Mutations in a minibinder modeled against BAG family molecular chaperone regulator 1

The binder covered a mostly β-strand surface of BAG family molecular chaperone regulator 1, where exposed backbone edges lie beside a hydrophobic patch bordered by basic residues. The 83-residue starting design laid its C-terminal strand between target strands and rested its three helices alongside. All complexes were modeled, and all binding outcomes are predictions from those models, not measurements.

Target sequence: MCGQHRYGNEKHDLHVTPQQGSSEPIVQDLAQVVEEATGVPLPFQKLIFKGQSLKEMEKPLSAVGIQNGCRVMLIGKKNRPEEEVELKKLKSLEKSVEKIADQLEELNKELIGIQQGFLAKDLQAEALCKLDRKVKATIEQFMKILEEIDALVLPENFKDSRLKRKGLVKRVQALLAECDTVEQNICQEAEQLQSTNLALAK

Starting binder sequence: QRERRRRRRRAFERFLDWYQERRENGEPIDEDELRQIARQFVRLWFADDEDEEEIEQTARIIADVLRDNDGGDELRFHEIRIR

This is the structural model for those sequences.
């Protein structure tokens, strides 16, 4: 992921003429010329002039103070409706992953409490078993997320989507490794508890 | 004018590099710091035509757009010169 630049600067010299029948150009005329020149659709354009967003589409450019030689800043991205659908799916999956990651963090806190002797010994075995079930369920949730990610069809020109998918897969794989660590620690704690109880029974 | 263009380019590149680095590292972006850097960029971008209030308002709009771009969509800044 290193070295990828997501921001850039482009310059455009544009002529804005009024639509047929009008005496002077309005903001909408500018926005349309901008869309043709940049590929940024009107609804996704942020046009900024002298501290103001140009939101009043029917306002004449002269009323805004725009004249020949003026510079207007446009911030936006090209509309890729097919890619935006996939990006929304990936963003929804990412939110699910982080929600499950929060659950894992709580399970890790529960394990630490058991390790510090917070519960009585007879309750520790039950707590470890319950915690093990919760970690296994968490692993299943992450595996289901990976299946949903793998089901996405992302053409090669969906570069933002492919980059986000790659990062999300790496995130889920790291979280699964954390799950494995927690499960290993649960196993070790349960074995120690069982060994201690057996010795005491003698 | 040539030095002015070079300063403008450097300011823009510093602003974008600063923002991208913090997002890649997952660091929280301090709102006052974002607006301060955006203000410096706006002052150089519009050269000599905006007063301090206009510069501040433009910087606030830029900061808002970047904040609302949470989720990492690629943004492009375009200079539109009216002829």
């Amino acid at each position: 992921m290193c070295g990828q630049h997501r921001y850039g600067n482009e310059k455009h010299d544009l002529h804005v003429t009024p639509q047929q029948g009008s005496s002077e150009p309005i903001v909408q005329d500018l926005a349309q010329v901008v869309e043709e020149a940049t590929g940024v659709p009107l609804p996704f354009q942020k046009l900024i002039f002298k501290g103001q967003s140009l939101k009043e589409m029917e306002k004449p450019l002269s009323a805004v103070g725009i004249q020949n030689g003026c510079r207007v800043m446009l911030i936006g991205k090209k509309n890729r409706p097919e890619e935006e659908v996939e990006l929304k799916k990936l963003k929804s999956l990412e939110k699910s992953v982080e929600k499950i990651a929060d659950q894992l963090e709580e399970l890790n806190k529960e394990l630490i409490g058991i390790q510090q002797g917070f519960l009585a010994k007879d309750l520790q075995a039950e707590a470890l078993c319950k915690l093990d079930r919760k970690v296994k369920a968490t692993i299943e949730q992450f595996m289901k997320i990976l299946e949903e990610i793998d089901a996405l069809v992302l053409p090669e020109n969906f570069k933002d989507s492919r980059l986000k998918r790659k990062g999300l897969v790496k995130r889920v794989q790291a979280l699964l490794a954390e799950c494995d660590t927690v499960e290993q620690n649960i196993c070790q704690e349960a074995e120690q508890l069982q060994s201690t109880n057996l010795a005491l029974a003698k | 004018q040539r030095e002015r263009r070079r300063r403008r380019r450097r300011a823009f590149e510093r602003f974008l590099d600063w923002y991208q680095e913090r997002r890649e590292n997952g660091e929280p972006i301090d709102e006052d710091e974002l607006r301060q850097i955006a203000r410096q960029f706006v002052r150089l971008w519009f050269a000599d035509d905006e007063d301090e209030e206009e510069i501040e308002q433009t910087a606030r709009i830029i900061a808002d757009v970047l904040r609302d771009n949470d989720g990492g969509d690629e943004l492009r800044f375009h200079e539109i010169r009216i002829r």

Each step mutated the baseline, the best design up to that point. Residues belong to the binder unless marked as the target's.

Step 1. Benchmarked against the baseline, the E74R+R81N variant ranked about equally for predicted binding. In the loop before the strand, R74 replaced a like-charge approach to target D160 with a salt bridge. N81 kept the strand's backbone pairing and added a hydrogen bond to target D13. Y19 and R23 lost contact with target Y7, possibly offsetting these gains. The baseline was unchanged.

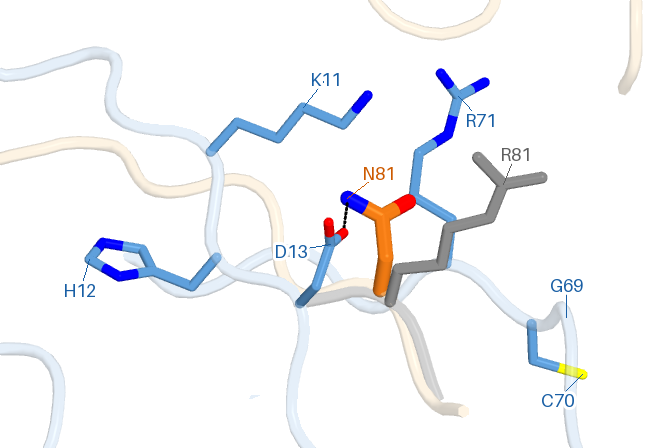
Binder R81N with target K11, H12, D13 and R71, showing the old side chain in gray, the new in orange and the target in blue. Only one of the repeated predictions is pictured each time, with dashes for its possible hydrogen bonds; some don't hold up in repeat predictions, and the text doesn't count them.

Step 2. The predicted effect of W45M+H78W+R81M on affinity was detrimental. In helix 2, W45 had lain against target N9 and M73, whereas M45 only grazed target R71. On the strand, W78 reached target V40 but gave up histidine's hydrogen bond to target H12, while M81 preserved the backbone pairing. The lost aromatic cover or the lost hydrogen bond could account for the decline.

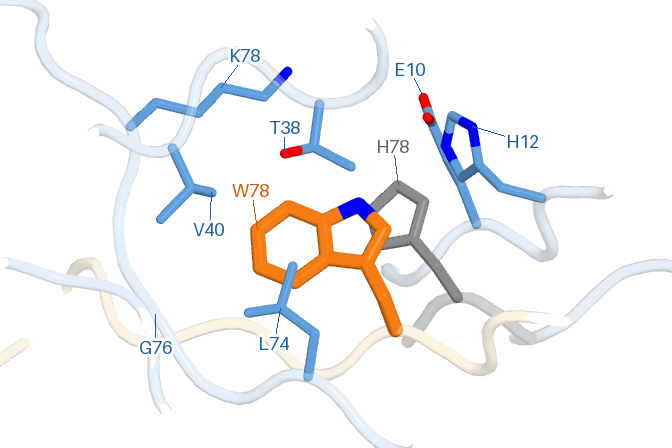
Binder H78W with target H12, T38, V40 and L74.

Step 3. The D73S+R76P variant showed poorer predicted binding. Serine removed the loop's salt bridge to target K77. P76 still bonded to the backbone of target G76, but neighboring F77 lost its backbone bond to target G8. Proline lacks an amide hydrogen and may have distorted the strand, although the missing salt bridge could also explain the result.

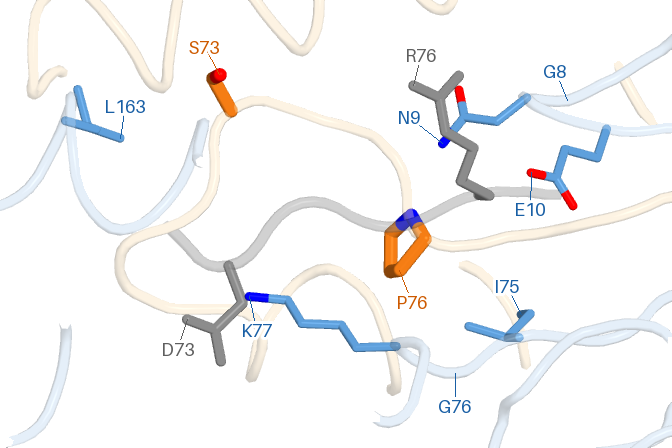
Binder R76P+D73S with target G8, G76 and K77.

Step 4. Carrying A47E+I61T+I82F, the binder formed an interaction predicted to be weaker than the baseline's. Loop residue E47 scarcely reached target R71. In helix 3, the smaller, polar T61 bonded to the backbone of target G51 but lost isoleucine's contacts with target K46 and Q52. F82 extended to target V16, L61 and Q67, so either its bulk fitted poorly or losses elsewhere outweighed it.

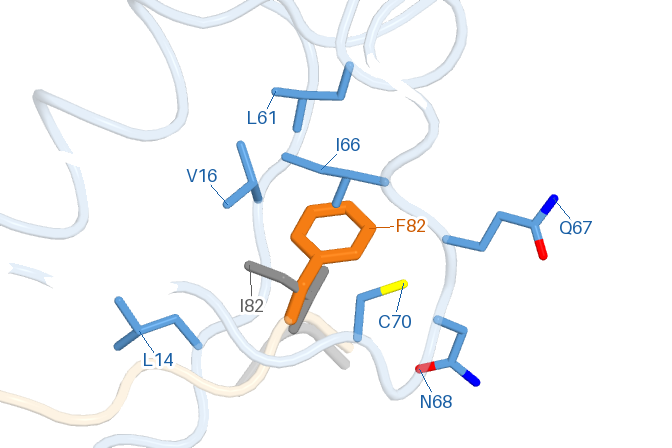
Binder I82F with target V16, L61, I66 and Q67.

Step 5. Set against the baseline, A47N+R76H ranked about the same for computed binding and was not retained. N47 made only a marginal approach to target R71, and H76 kept arginine's backbone bond to target G76. Neither side chain appeared to contribute much.

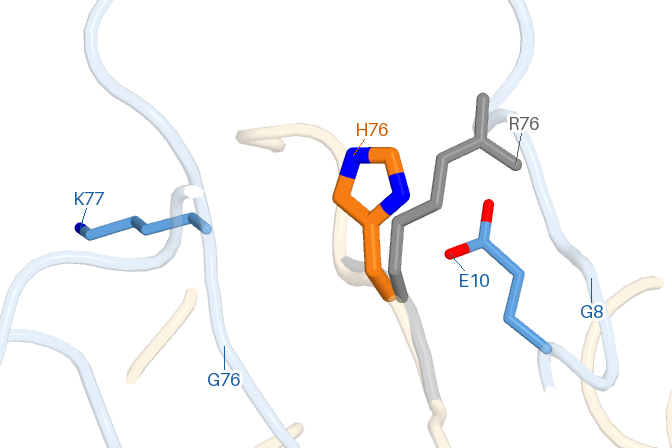
Binder R76H with target G76 and K77.

Step 6. The expected effect of R76Q+F77Y+R81N on affinity was beneficial, and this variant became the baseline. Q76 added contact with target K78, and N81 again hydrogen-bonded to target D13. Y77 stayed against target M73 but lost phenylalanine's contact with target I75 and its backbone bonds to target G8 and E10. In helix 1, R5 met target K11 and R9 formed a salt bridge with target E10, while F12 and L16 lost earlier contacts. Shedding two arginines may have suited this basic surface, but no mutation was isolated, and R81N had brought no net gain in step 1.

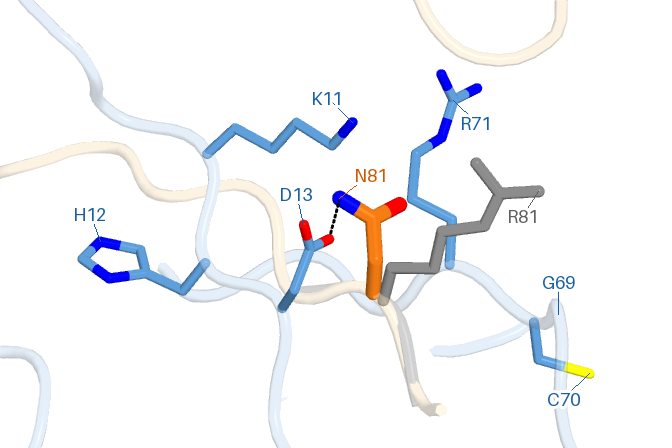
Binder R81N with target K11, H12, D13 and R71.

Step 7. The V65I+R83Q variant showed better predicted binding and was carried forward as the baseline. In helix 3, V65 had been touching only target K46; the larger isoleucine also reached target I75, plausibly covering the hydrophobic patch more fully. At the C terminus, Q83 kept the backbone bond to target L14 and traded contact with target H15 for target D13. Either mutation could have supplied the gain.

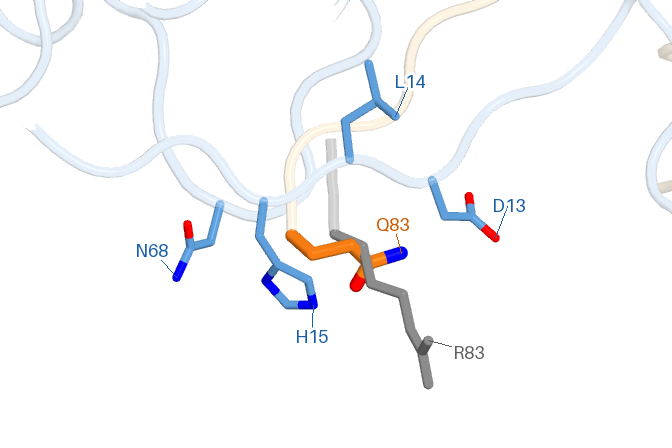
Binder R83Q with target D13, L14 and H15.

Step 8. With R9I+E74R+Y77W, the modeled interaction was far weaker than that of the baseline. I9 touched target N9 but could not replace arginine's salt bridge to target E10. W77 lay against target I75 instead of target M73, while F12 left target I75 and W45 lost contact with target R71 and V72. The larger ring may have displaced these neighbors. Position 74 remained peripheral.

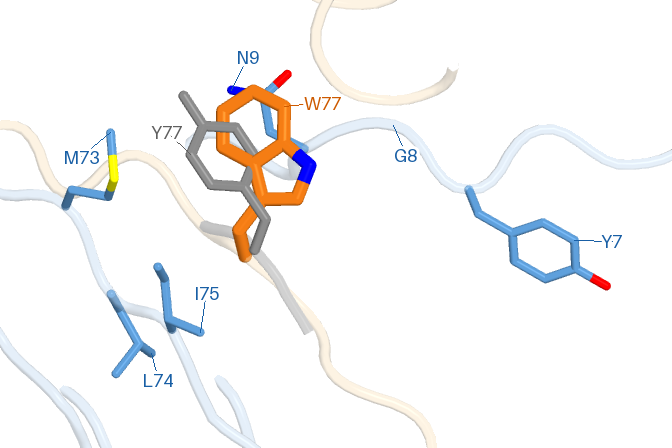
Binder Y77W with target M73, L74 and I75.

Step 9. Compared with the baseline, R5K+F12L+N69A ranked far lower for predicted binding. R5 had formed a salt bridge with target E10, whereas K5 made no lasting contact despite its equal charge. L12 lost phenylalanine's hold on target I75, and A69 removed only a glancing loop contact with target K77. W45 also lost contacts, suggesting that a loosened helix 1 disturbed the adjoining interface.

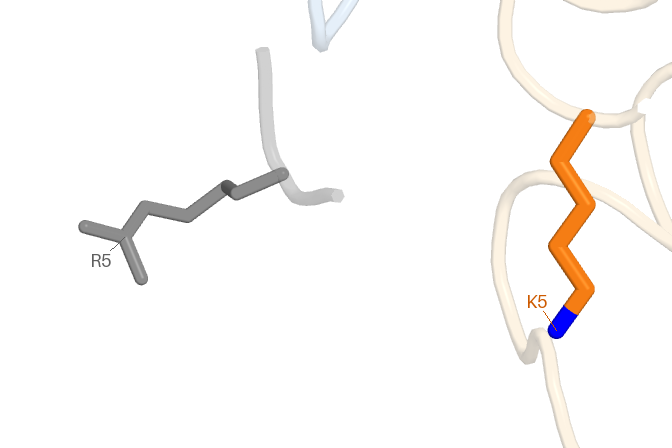
Binder R5K, with the old binder overlaid on the new pose and no target residue near enough to draw.

Step 10. For R23L+E54D, essentially no effect on affinity was expected, and the baseline stood. Position 23 in helix 1 was by now free of the target with either side chain. In helix 3, the shorter D54 kept both glutamate's charge and its contact with target K50.

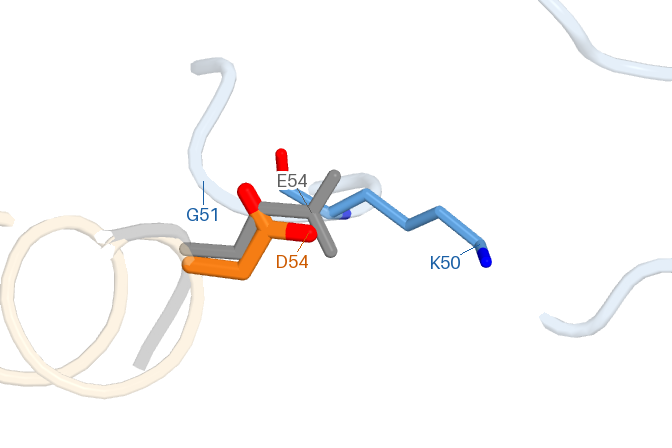
Binder E54D with target K50 and G51.

Step 11. The I65M+Q83M variant showed poorer computed binding. M65 touched target K46 and I75 as isoleucine had, and M83 added contacts with target L14 and H15. However, F46 left target K50, and T58 lost its hydrogen bond to the backbone of target G51. Flexible methionine may have seated helix 3 less well, though the local contacts did not explain the decline.

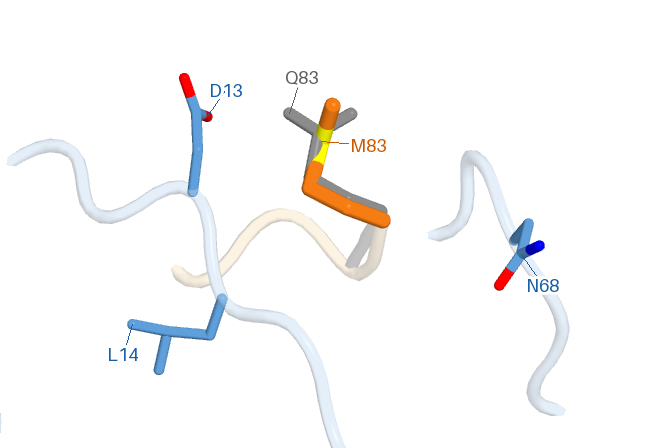
Binder Q83M with target D13, L14 and N68, with the old binder overlaid on the new pose.

Step 12. Carrying E79D+I82K, the binder was predicted to interact far more weakly than the baseline. Both strand positions kept their backbone pairing, and D79 gained a salt bridge with target R71. K82 hydrogen-bonded to target N68 but placed a charged side chain among target V16, L61 and I66. The cost of desolvating lysine in this nonpolar recess was a likely, though unisolated, cause.

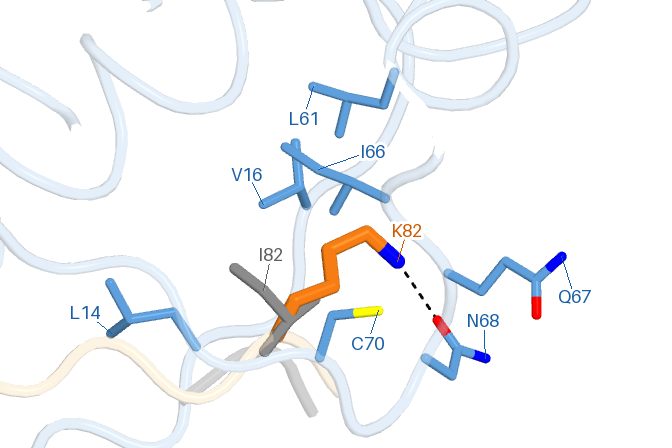
Binder I82K with target V16, L61, I66 and N68.

Step 13. Benchmarked against the baseline, W45F+L75I ranked lower for predicted binding. F45 kept tryptophan's contacts with target R71 and M73 but no longer reached target V72. At the start of the strand, isoleucine retained leucine's contact with target K77 but lost target I75. Both conservative mutations thinned the nonpolar contact, which probably outweighed a new salt bridge from E74 to target R80.

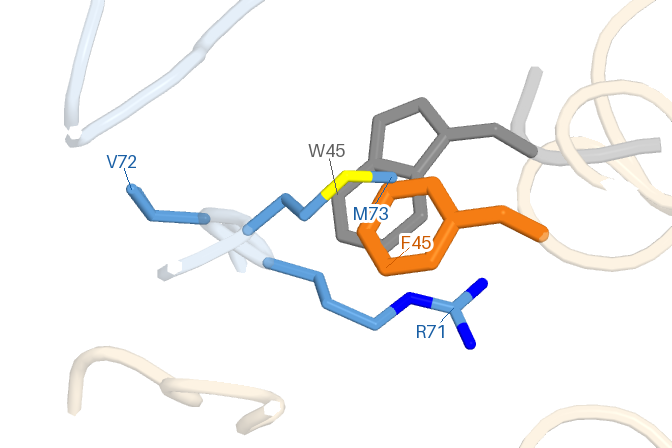
Binder W45F with target R71, V72 and M73.

Step 14. The predicted effect of Q57H+N81H on affinity was negligible, and neither was kept. In helix 3, H57 rested against target G51 as glutamine had. H81 preserved the backbone pairing and exchanged the hydrogen bond to target D13 for contacts with target K11 and R71, suggesting that this bond was replaceable.

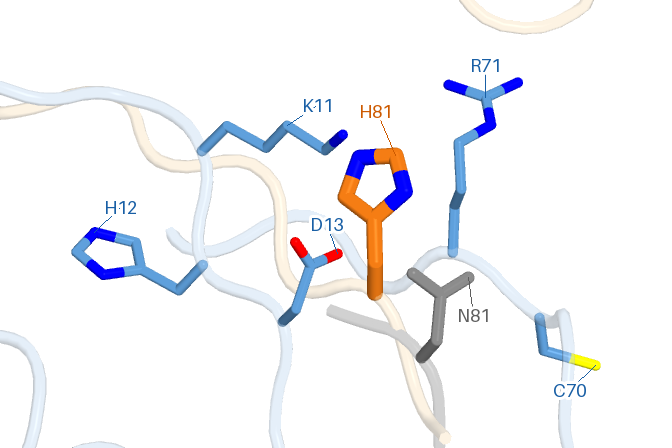
Binder N81H with target K11, D13 and R71.

Step 15. The I62P+D70Y+E74D variant showed far poorer predicted binding. I62 had covered target M73 and I75 from the middle of helix 3, but proline only brushed the latter and probably disrupted the helix. The pose shifted, and F12, F41 and W45 lost contacts. In the loop, Y70 gained contact with target L87 and D74 a salt bridge with target R80, without compensating.

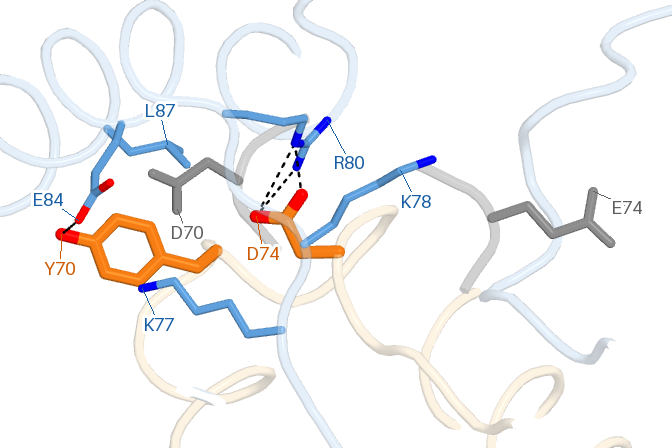
Binder E74D+D70Y with target K78, R80 and L87, with the old binder overlaid on the new pose.

The best design overall came from step 7 and carried V65I+R76Q+F77Y+R81N+R83Q. It ranked above the starting design for predicted binding, with a confidently modeled interface.

Final binder sequence: QRERRRRRRRAFERFLDWYQERRENGEPIDEDELRQIARQFVRLWFADDEDEEEIEQTARIIADILRDNDGGDELQYHEINIQ

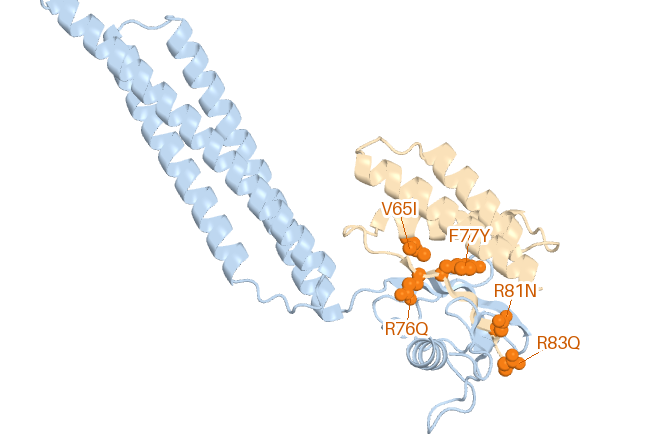
The final complex, with the target in pale blue, the binder in pale orange and side chains differing from the start as orange spheres.

The predictions favored a binder strand paired through its backbone with target E10, H12 and L14 on one side and target G69, C70, V72, L74 and G76 on the other. Along it, the favored design placed histidine at 78 to bond with target H12, isoleucine at 80 against target L14, V34 and V72, and isoleucine at 82 against target I66. Neutral polar side chains suited positions 76, 81 and 83.

Over the patch around target M73 and I75, the models favored close nonpolar cover from F12, F41, W45, I62, I65, L75 and Y77, with I61 against target I48. R5 and R9 supplied positive charge opposite target E10, while positions 23, 47, 54 and 57 tolerated substitution.

Because mutations always came in groups, the cautions are inferences. The predictions disfavored variants with proline in helix 3 or the strand, lysine or phenylalanine at 82, tryptophan at 77 or 78, smaller side chains at 12, 45 or 61, or loss of the arginines facing target E10. New salt bridges at the rim did not make up for a disturbed hydrophobic center.